The site on this virion structural protein posed an awkward chemical problem. Much of it was made of small side chains, chiefly alanines and serines, with larger nonpolar residues and aspartates among them. A binder had to cover the greasy surface closely while accommodating the polar groups beside it.

Target sequence: MAVALDLTKTPKAAFYDLLTKSTTALPDGAVFTDDDLTATAITAVSGRDDGANTSVLLTPVSTSTLVYGEAKTVYYVRKDIASYNIEKAITDDLSNWDASHAAASALAYLVANFSSSMVASDITVADPVTNVDETVSVGVTIVADHLTLFGNITLVITSSETRLNTAEIPNTQDGFSAGS

The starting design was a 64-residue minibinder, with two helices joined by a loop: SEELEKLIREMAKELRIMAKAIYLLEKMIEKGEVGGQARENLEHFKQNYMDLREEYEEALERRQ

Predicted complex (target, then binder):
């Protein structure tokens, strides 16, 4: 049974919600947490008849009161970040989008407009690229082993500067005329 | 241990970036450059930052 991805939850909490809903043998009110399982080897998969696009190795934690036994690979669907309606055109001060600031700016933007649970380690932010029209492109890629998301988007930043650059002032002025 | 030292370094890096993101998000809200959900998202993100900071401080205690 499909579970909507709750973007206000951490990837782990959202993933445990999926597991908990899928595991009908759990006692009423029981939920999986890090106390019960580790999730490793998160890998993209293709070609499955069931529509799953991800595999993960679940290993019981030895002190869990809910689960025991052999580690097992399970399959599920991660969501493509590109499938969300995130506005990618941004107007901002370009100094916020240079190489030293772009990661924090991209994170802040995605927290504001996508997922309040996002953290820096969820994403890789590419070095900014200045385009011929002087906008700045910043690629954002979900890390490969992310539990709930995959994919990439490109943010395009247009300068919020409204002031005239001095290059627009002619080098030579017509000068003052003689008054009468 | 070596693994504990790596964990501490990664959490410190994460916290530094999150703190910058909080500052930038507050500026985006102040300028009106983000949607109406942004204030609520900021408060949730701040809580996530504080939770990670607590985990980081606990890791520092284990090192000593």
């Amino acid at each position: 049974m499909a579970v909507a991805l709750d973007l206000t939850k951490t990837p782990k909490a959202a993933f445990y919600d999926l597991l908990t809903k899928s595991t009908t043998a759990l006692p009423d009110g029981a939920v999986f947490t890090d106390d019960d399982l580790t999730a490793t080897a998160i890998t993209a998969v293709s070609g499955r008849d069931d529509g799953a696009n991800t595999s993960v190795l679940l290993t019981p934690v030895s002190t869990s009161t809910l689960v025991y036994g052999e580690a097992k690979t399970v399959y599920y669907v991660r969501k493509d970040i590109a499938s969300y309606n995130i506005e990618k055109a941004i107007t901002d001060d370009l100094s916020n989008w240079d190489a030293s600031h772009a990661a924090a700016s991209a994170l802040a933007y995605l927290v504001a407009n996508f997922s309040s649970s996002m953290v820096a380690s969820d994403i890789t932010v590419a070095d900014p690229v200045t385009n011929v029209d002087e906008t700045v492109s910043v690629g954002v890629t979900i890390v490969a082993d992310h539990l709930t998301l995959f994919g990439n988007i490109t943010l395009v930043i247009t300068s919020s500067e409204t002031r005239l650059n001095t290059a627009e002032i002619p080098n030579t002025q017509d000068g003052f005329s003689a008054g009468s | 241990s070596e693994e504990l030292e790596k964990l501490i370094r990664e959490m410190a890096k994460e916290l530094r970036i999150m703190a910058k993101a909080i500052y930038l998000l507050e500026k985006m809200i102040e300028k009106g450059e983000v949607g109406g959900q942004a204030r609520e998202n900021l408060e949730h993100f701040k809580q996530n930052y504080m939770d990670l900071r607590e985990e980081y401080e606990e890791a520092l205690e284990r090192r000593q």

All structures and outcomes here were computed predictions; none was measured in an experiment. Each mutant was made by changing the incumbent, the best binder so far, and was compared with it.

## Mutant 1: positions 20, 21 and 45

Changing lysine 20 to phenylalanine, alanine 21 to proline and phenylalanine 45 to methionine made predicted binding far weaker. No reliable complex emerged. On the binder's first helix, Lys20 had rested against target Ala104, and Ala21 against target Leu107 and Ala108; on the second, Phe45 had covered target Leu107 and Val111. Proline disrupts helical hydrogen bonding and was a plausible culprit, though not an isolated one.

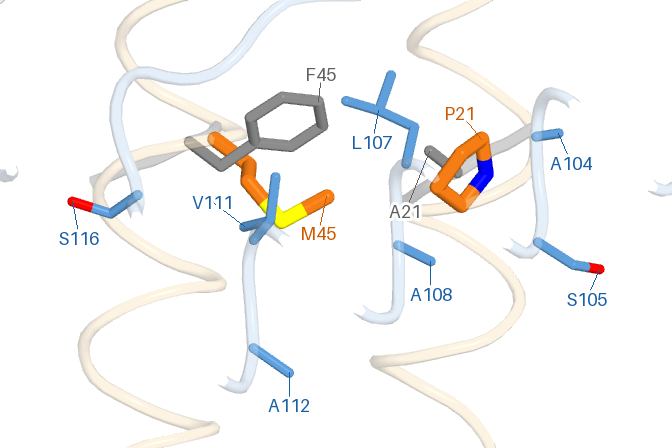
Alanine 21 to proline and phenylalanine 45 to methionine, overlaid on the earlier complex near target Leu107, Ala108 and Val111, with old side chains gray, new ones orange and target residues blue. Only one of the repeated predictions is pictured each time, with dashes for its possible hydrogen bonds; the text follows the consensus of the predictions, so the two can differ.

## Mutant 2: position 25

Leucine 25 to asparagine ranked far lower. From the first helix, Leu25 had lain against target Val111 and Ala112, whereas the mutant could not be placed with confidence. A polar amide probably suited this nonpolar patch poorly, since burying it costs hydrogen bonds to water.

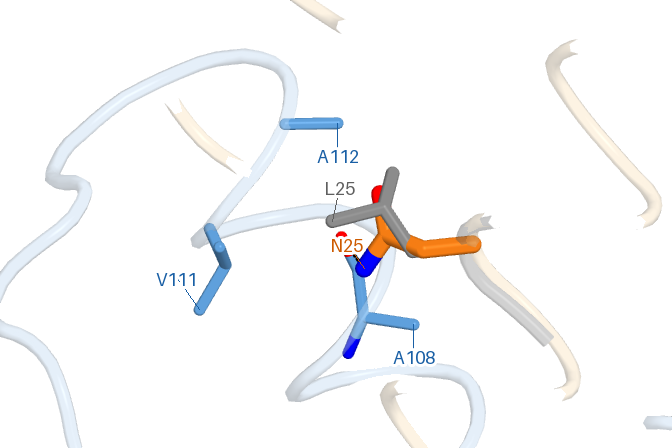
Leucine 25 to asparagine, beside target Ala108, Val111 and Ala112.

## Mutant 3: position 14

With glutamate 14 to glutamine, predicted binding was stronger, and the mutant became the incumbent. The neutral amide, on the first helix, kept a hydrogen bond to target Ser121 but gave up those to the backbone of Ala120 and Ser121, along with contact with Val119. Elsewhere, binder Ile17, Lys20 and Met28 reached target Ala103, His101 and Tyr109, respectively. The gain may have come from the helix settling differently.

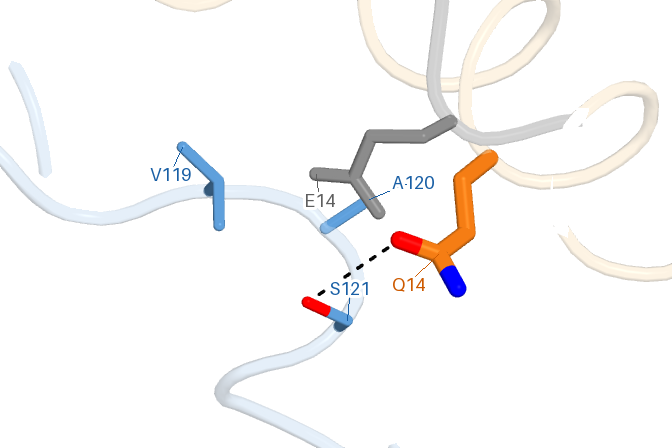
Glutamate 14 to glutamine, with target Val119, Ala120 and Ser121.

## Mutant 4: positions 20, 31 and 33

The combination of lysine 20 to aspartate, lysine 31 to alanine and glutamate 33 to aspartate ranked lower. Lys20 had leaned on target His101 and Ala104, but the shorter Asp20 only grazed Ala104. Binder positions 31 and 33, previously near target Asp92, made no lasting contact. Reduced reach may have outweighed any relief from repulsion between Glu33 and that aspartate.

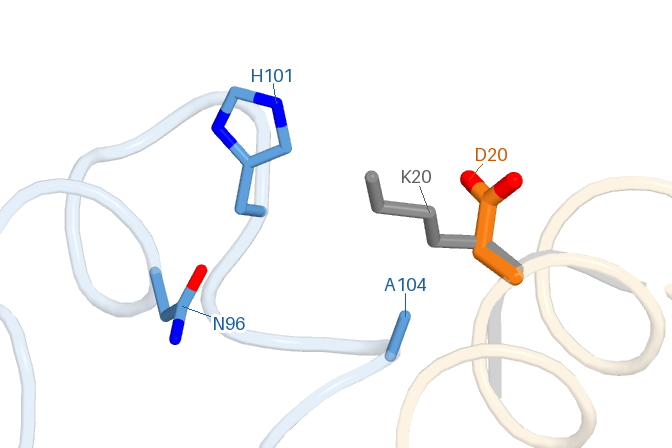
Lysine 20 to aspartate, near target Asn96, His101 and Ala104.

## Mutant 5: position 48

Asparagine 48 to proline gave weaker predicted binding. Both side chains touched target Val119, but binder His44 lost its hydrogen bond to target Ser116, and binder Val34 left target Ala112. Proline probably distorted the second helix.

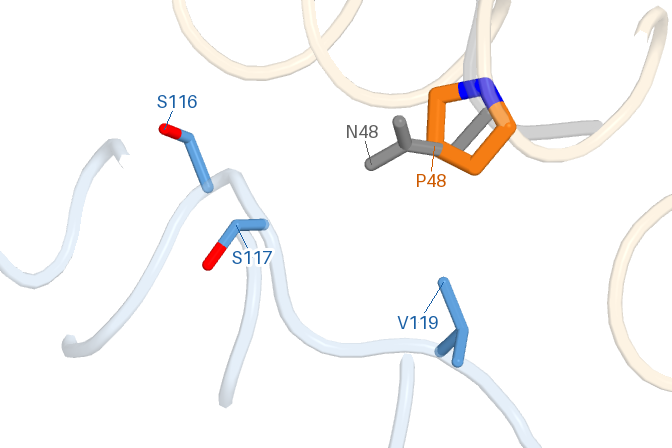
Asparagine 48 to proline, alongside target Ser116, Ser117 and Val119.

## Mutant 6: positions 31 and 33

Pairing lysine 31 to tyrosine with glutamate 33 to tryptophan ranked higher, and both mutations were carried forward. In the binder's loop, Glu33 had held a negative charge near target Asp92; Trp33 instead spread across target Thr91, Asp92, Asp93, Ser160 and Thr162. Nearby on the first helix, Tyr31 met target Thr162, whereas lysine had only brushed Asp92. Broad aromatic contact and reduced repulsion could both have helped, but the mutations' shares were unresolved.

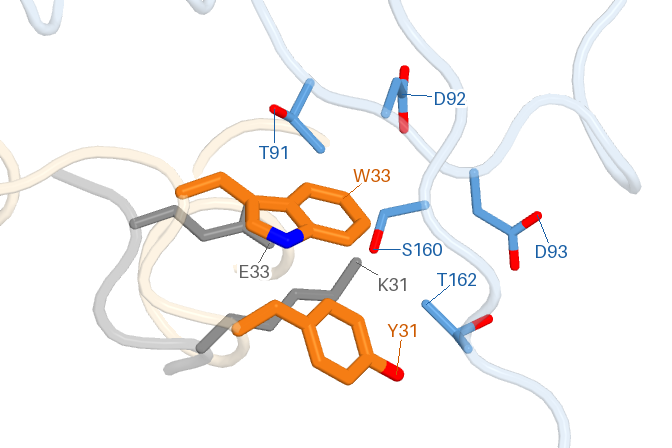
Glutamate 33 to tryptophan and lysine 31 to tyrosine, with target Thr91, Asp92, Asp93, Ser160 and Thr162.

## Mutant 7: positions 21 and 24

After alanine 21 to valine and leucine 24 to tyrosine, predicted binding was much weaker. Both first-helix positions lost target Ala104, although Tyr24 reached target Asn96 and Ala108 and hydrogen-bonded to Asp92. Binder Gln14 also lost its hold on target Ala120 and Ser121. The added bulk may have levered the helix away, at a cost the new hydrogen bond could not repay.

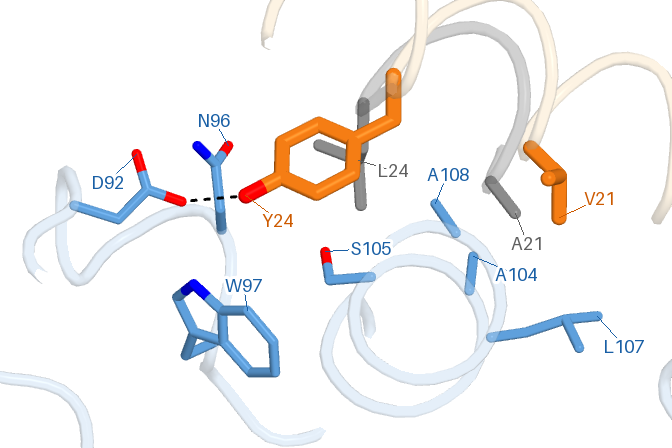
Leucine 24 to tyrosine and alanine 21 to valine, among target Asp92, Asn96, Ala104, Leu107 and Ala108.

## Mutant 8: positions 17 and 33

Isoleucine 17 to alanine with tryptophan 33 to glutamate ranked far lower. No dependable bound arrangement was found. Ile17, on the first helix, had touched target Ala103, Ala104 and Ala120, while Trp33 had covered the patch around target Asp92. Returning an acid to that acidic patch was a likely liability, but its effect could not be separated from the alanine's.

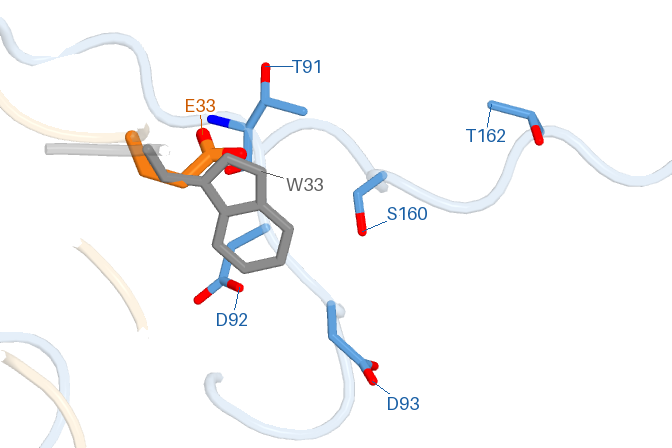
Tryptophan 33 to glutamate, near target Asp92, Asp93 and Thr162.

## Mutant 9: positions 20, 25 and 33

Mutating lysine 20 to arginine, leucine 25 to tyrosine and tryptophan 33 to alanine left predicted binding far weaker. The complex was too uncertain to reveal new contacts. Alanine removed the ring that had covered target Asp92 and its neighbours, and tyrosine may have crowded target Val111 and Ala112. Arginine's effect near target His101 remained unknown.

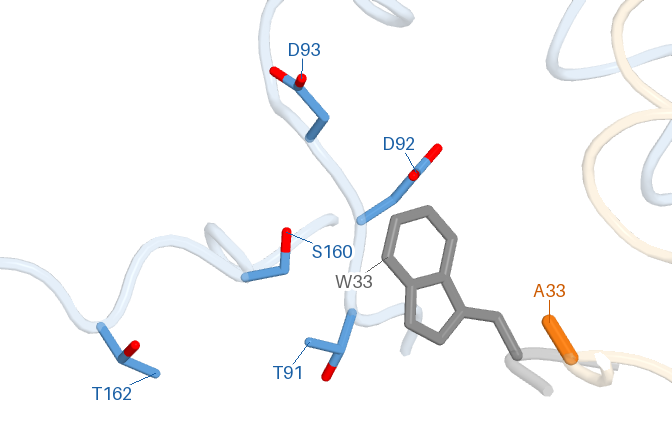
Tryptophan 33 to alanine, beside target Thr91, Asp92 and Ser160.

## Mutant 10: positions 14 and 33

Together, glutamine 14 to glutamate and tryptophan 33 to glutamate ranked much lower. Glu14 recovered hydrogen bonds to the backbone of target Ala120 and Ser121. However, Glu33 traded broad aromatic contact for a like charge beside target Asp92, and binder Tyr31 lost target Thr162. The loop change was again a suspect, without being tested alone.

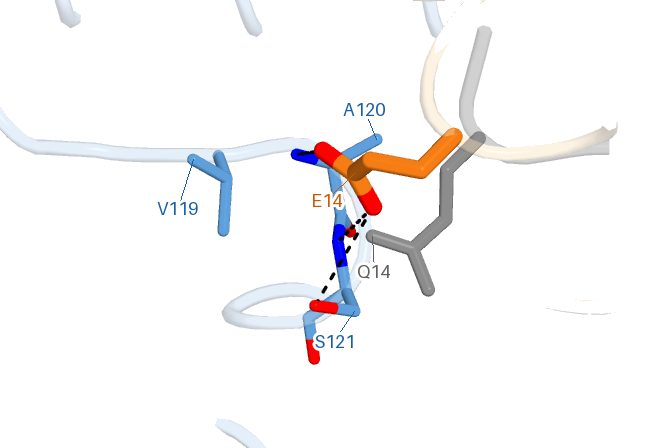
Glutamine 14 to glutamate, with target Val119, Ala120 and Ser121.

## Mutant 11: positions 14, 21 and 41

For glutamine 14 to histidine, alanine 21 to glycine and asparagine 41 to histidine, predicted binding was far weaker. The binder had no convincing placement. Asn41, on the second helix, had hydrogen-bonded to the backbone of target Val111 and Ala112, and Gln14 to target Ser121. Histidine rings might not have reproduced that geometry, while glycine removed a contacting methyl group and could have loosened the first helix.

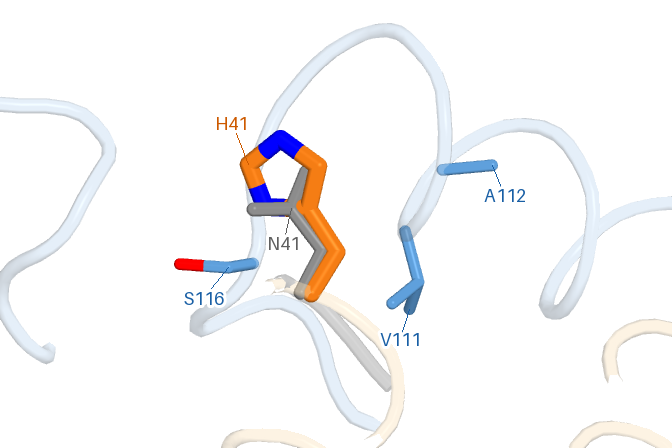
Asparagine 41 to histidine, overlaid on the earlier complex near target Val111, Ala112 and Ser116.

## Mutant 12: positions 14 and 20

Glutamine 14 to glutamate plus lysine 20 to methionine ranked far lower. Met20 preserved the contacts with target His101 and Ala104, and Glu14 hydrogen-bonded to the target backbone but not to the Ser121 side chain. Farther off, binder Tyr31 lost target Thr162, and binder Trp33 lost target Thr91 and Asp93. This suggested a shifted fit; the local contacts hardly explained so large a drop.

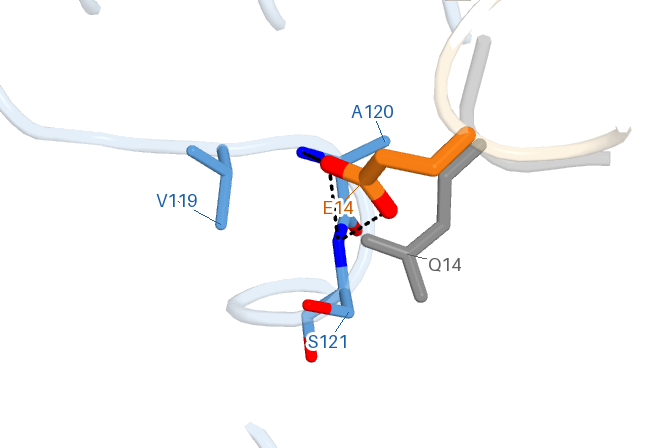
Glutamine 14 to glutamate, facing target Val119, Ala120 and Ser121.

## Mutant 13: positions 12, 14 and 44

Alanine 12 to glycine, glutamine 14 to glutamate and histidine 44 to glutamine produced much weaker predicted binding. Position 12 made no persistent target contact either way, though glycine could have destabilized the first helix. Glu14 still hydrogen-bonded to target Ser121. On the second helix, Gln44 touched target Ser116 but lacked histidine's hydrogen bond to it and contact with Ser117. No single cause was isolated.

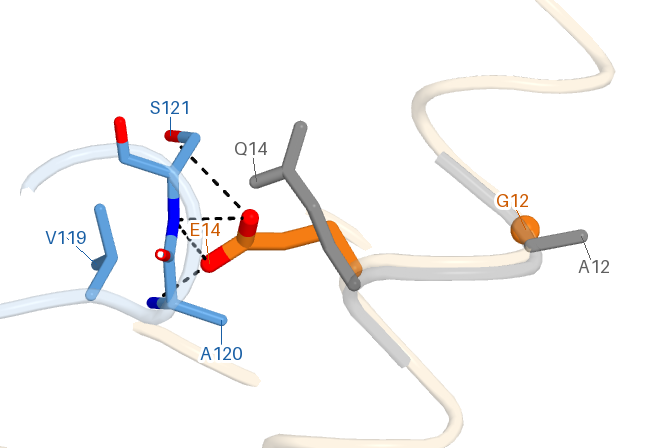
Glutamine 14 to glutamate and alanine 12 to glycine, with target Val119, Ala120 and Ser121.

## Mutant 14: positions 14, 17 and 24

Combining glutamine 14 to glutamate, isoleucine 17 to alanine and leucine 24 to isoleucine ranked higher, giving a new incumbent. Glu14 regained hydrogen bonds to the backbone of target Ala120 and Ser121, while Ala17 only skimmed target Leu107 and Ala120. Ile24 kept target Ala104 and Ser105 and added Ala108, and binder Lys20 gained a hydrogen bond to target Ser100. Glu14 and Ala17 had each appeared in much lower-ranked mutants, so their value may have depended on the accompanying mutations.

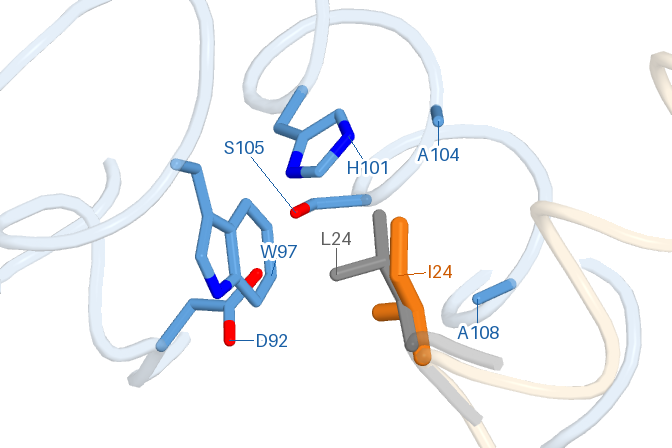
Leucine 24 to isoleucine, near target Ala104, Ser105 and Ala108.

## Mutant 15: position 38

With alanine 38 to isoleucine, predicted binding was far weaker. Ala38, on the second helix, had lightly touched target Ala112, and the mutant yielded no trustworthy complex. There was probably too little room for a branched side chain: light contact need not imply an empty pocket.

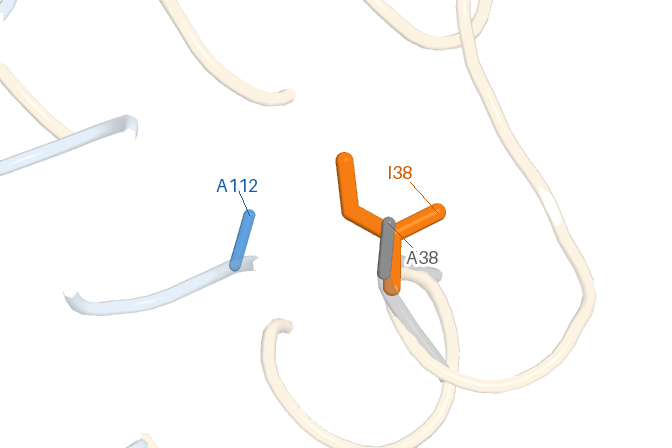
Alanine 38 to isoleucine, beside target Ala112.

## Mutant 16: positions 31, 33 and 44

The mutant carrying tyrosine 31 to arginine, tryptophan 33 to glutamate and histidine 44 to asparagine ranked lower. Arg31 and Glu33 did not maintain the aromatics' contacts around target Thr162, and Asn44 merely grazed target Ser116, without a hydrogen bond. Binder Lys20 also lost its bond to target Ser100. Any of these losses could have contributed.

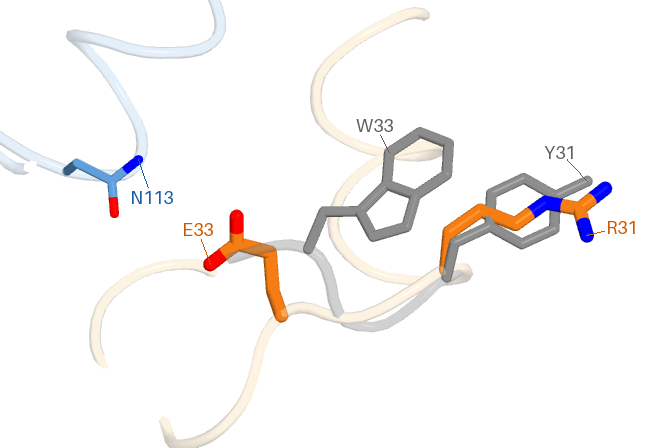
Tryptophan 33 to glutamate and tyrosine 31 to arginine near target Asn113, with the old binder overlaid on the new complex.

The best design overall was mutant 14, which ranked far higher than the start and differed from it by Ala17, Ile24, Tyr31 and Trp33. Its interface was predicted with confidence.

Final sequence: SEELEKLIREMAKELRAMAKAIYILEKMIEYGWVGGQARENLEHFKQNYMDLREEYEEALERRQ

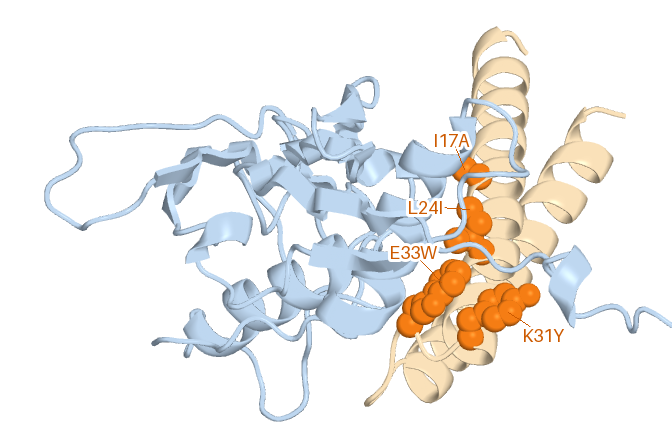
The whole final complex, with the target pale blue, the binder pale orange and side chains that differ from the start as orange spheres.

Against this target, the predictions favored a compact nonpolar centre: a small residue at binder position 21 and aliphatic ones at 24 and 25, covering the target helix from Ala104 to Ala112, supported by binder Val34 and Phe45. Around it they favored hydrogen bonds, from binder Lys20 to target Ser100, Asn41 to the target backbone, and His44 to target Ser116. Position 14 reached target Ser121 with glutamine or glutamate, the preference apparently depending on context, while binder Met18 covered target Val119. Aromatics at binder positions 31 and 33, favored as a pair, extended the interface over target Asp92 and Thr162.

The clearest things to avoid, each tested alone, were polar asparagine at binder position 25, bulky isoleucine at 38 and proline at 48. Less directly, the predictions for combined mutations argued against an acid at 33, extra bulk at 21, 24 or 25, and glycine or proline within the first helix.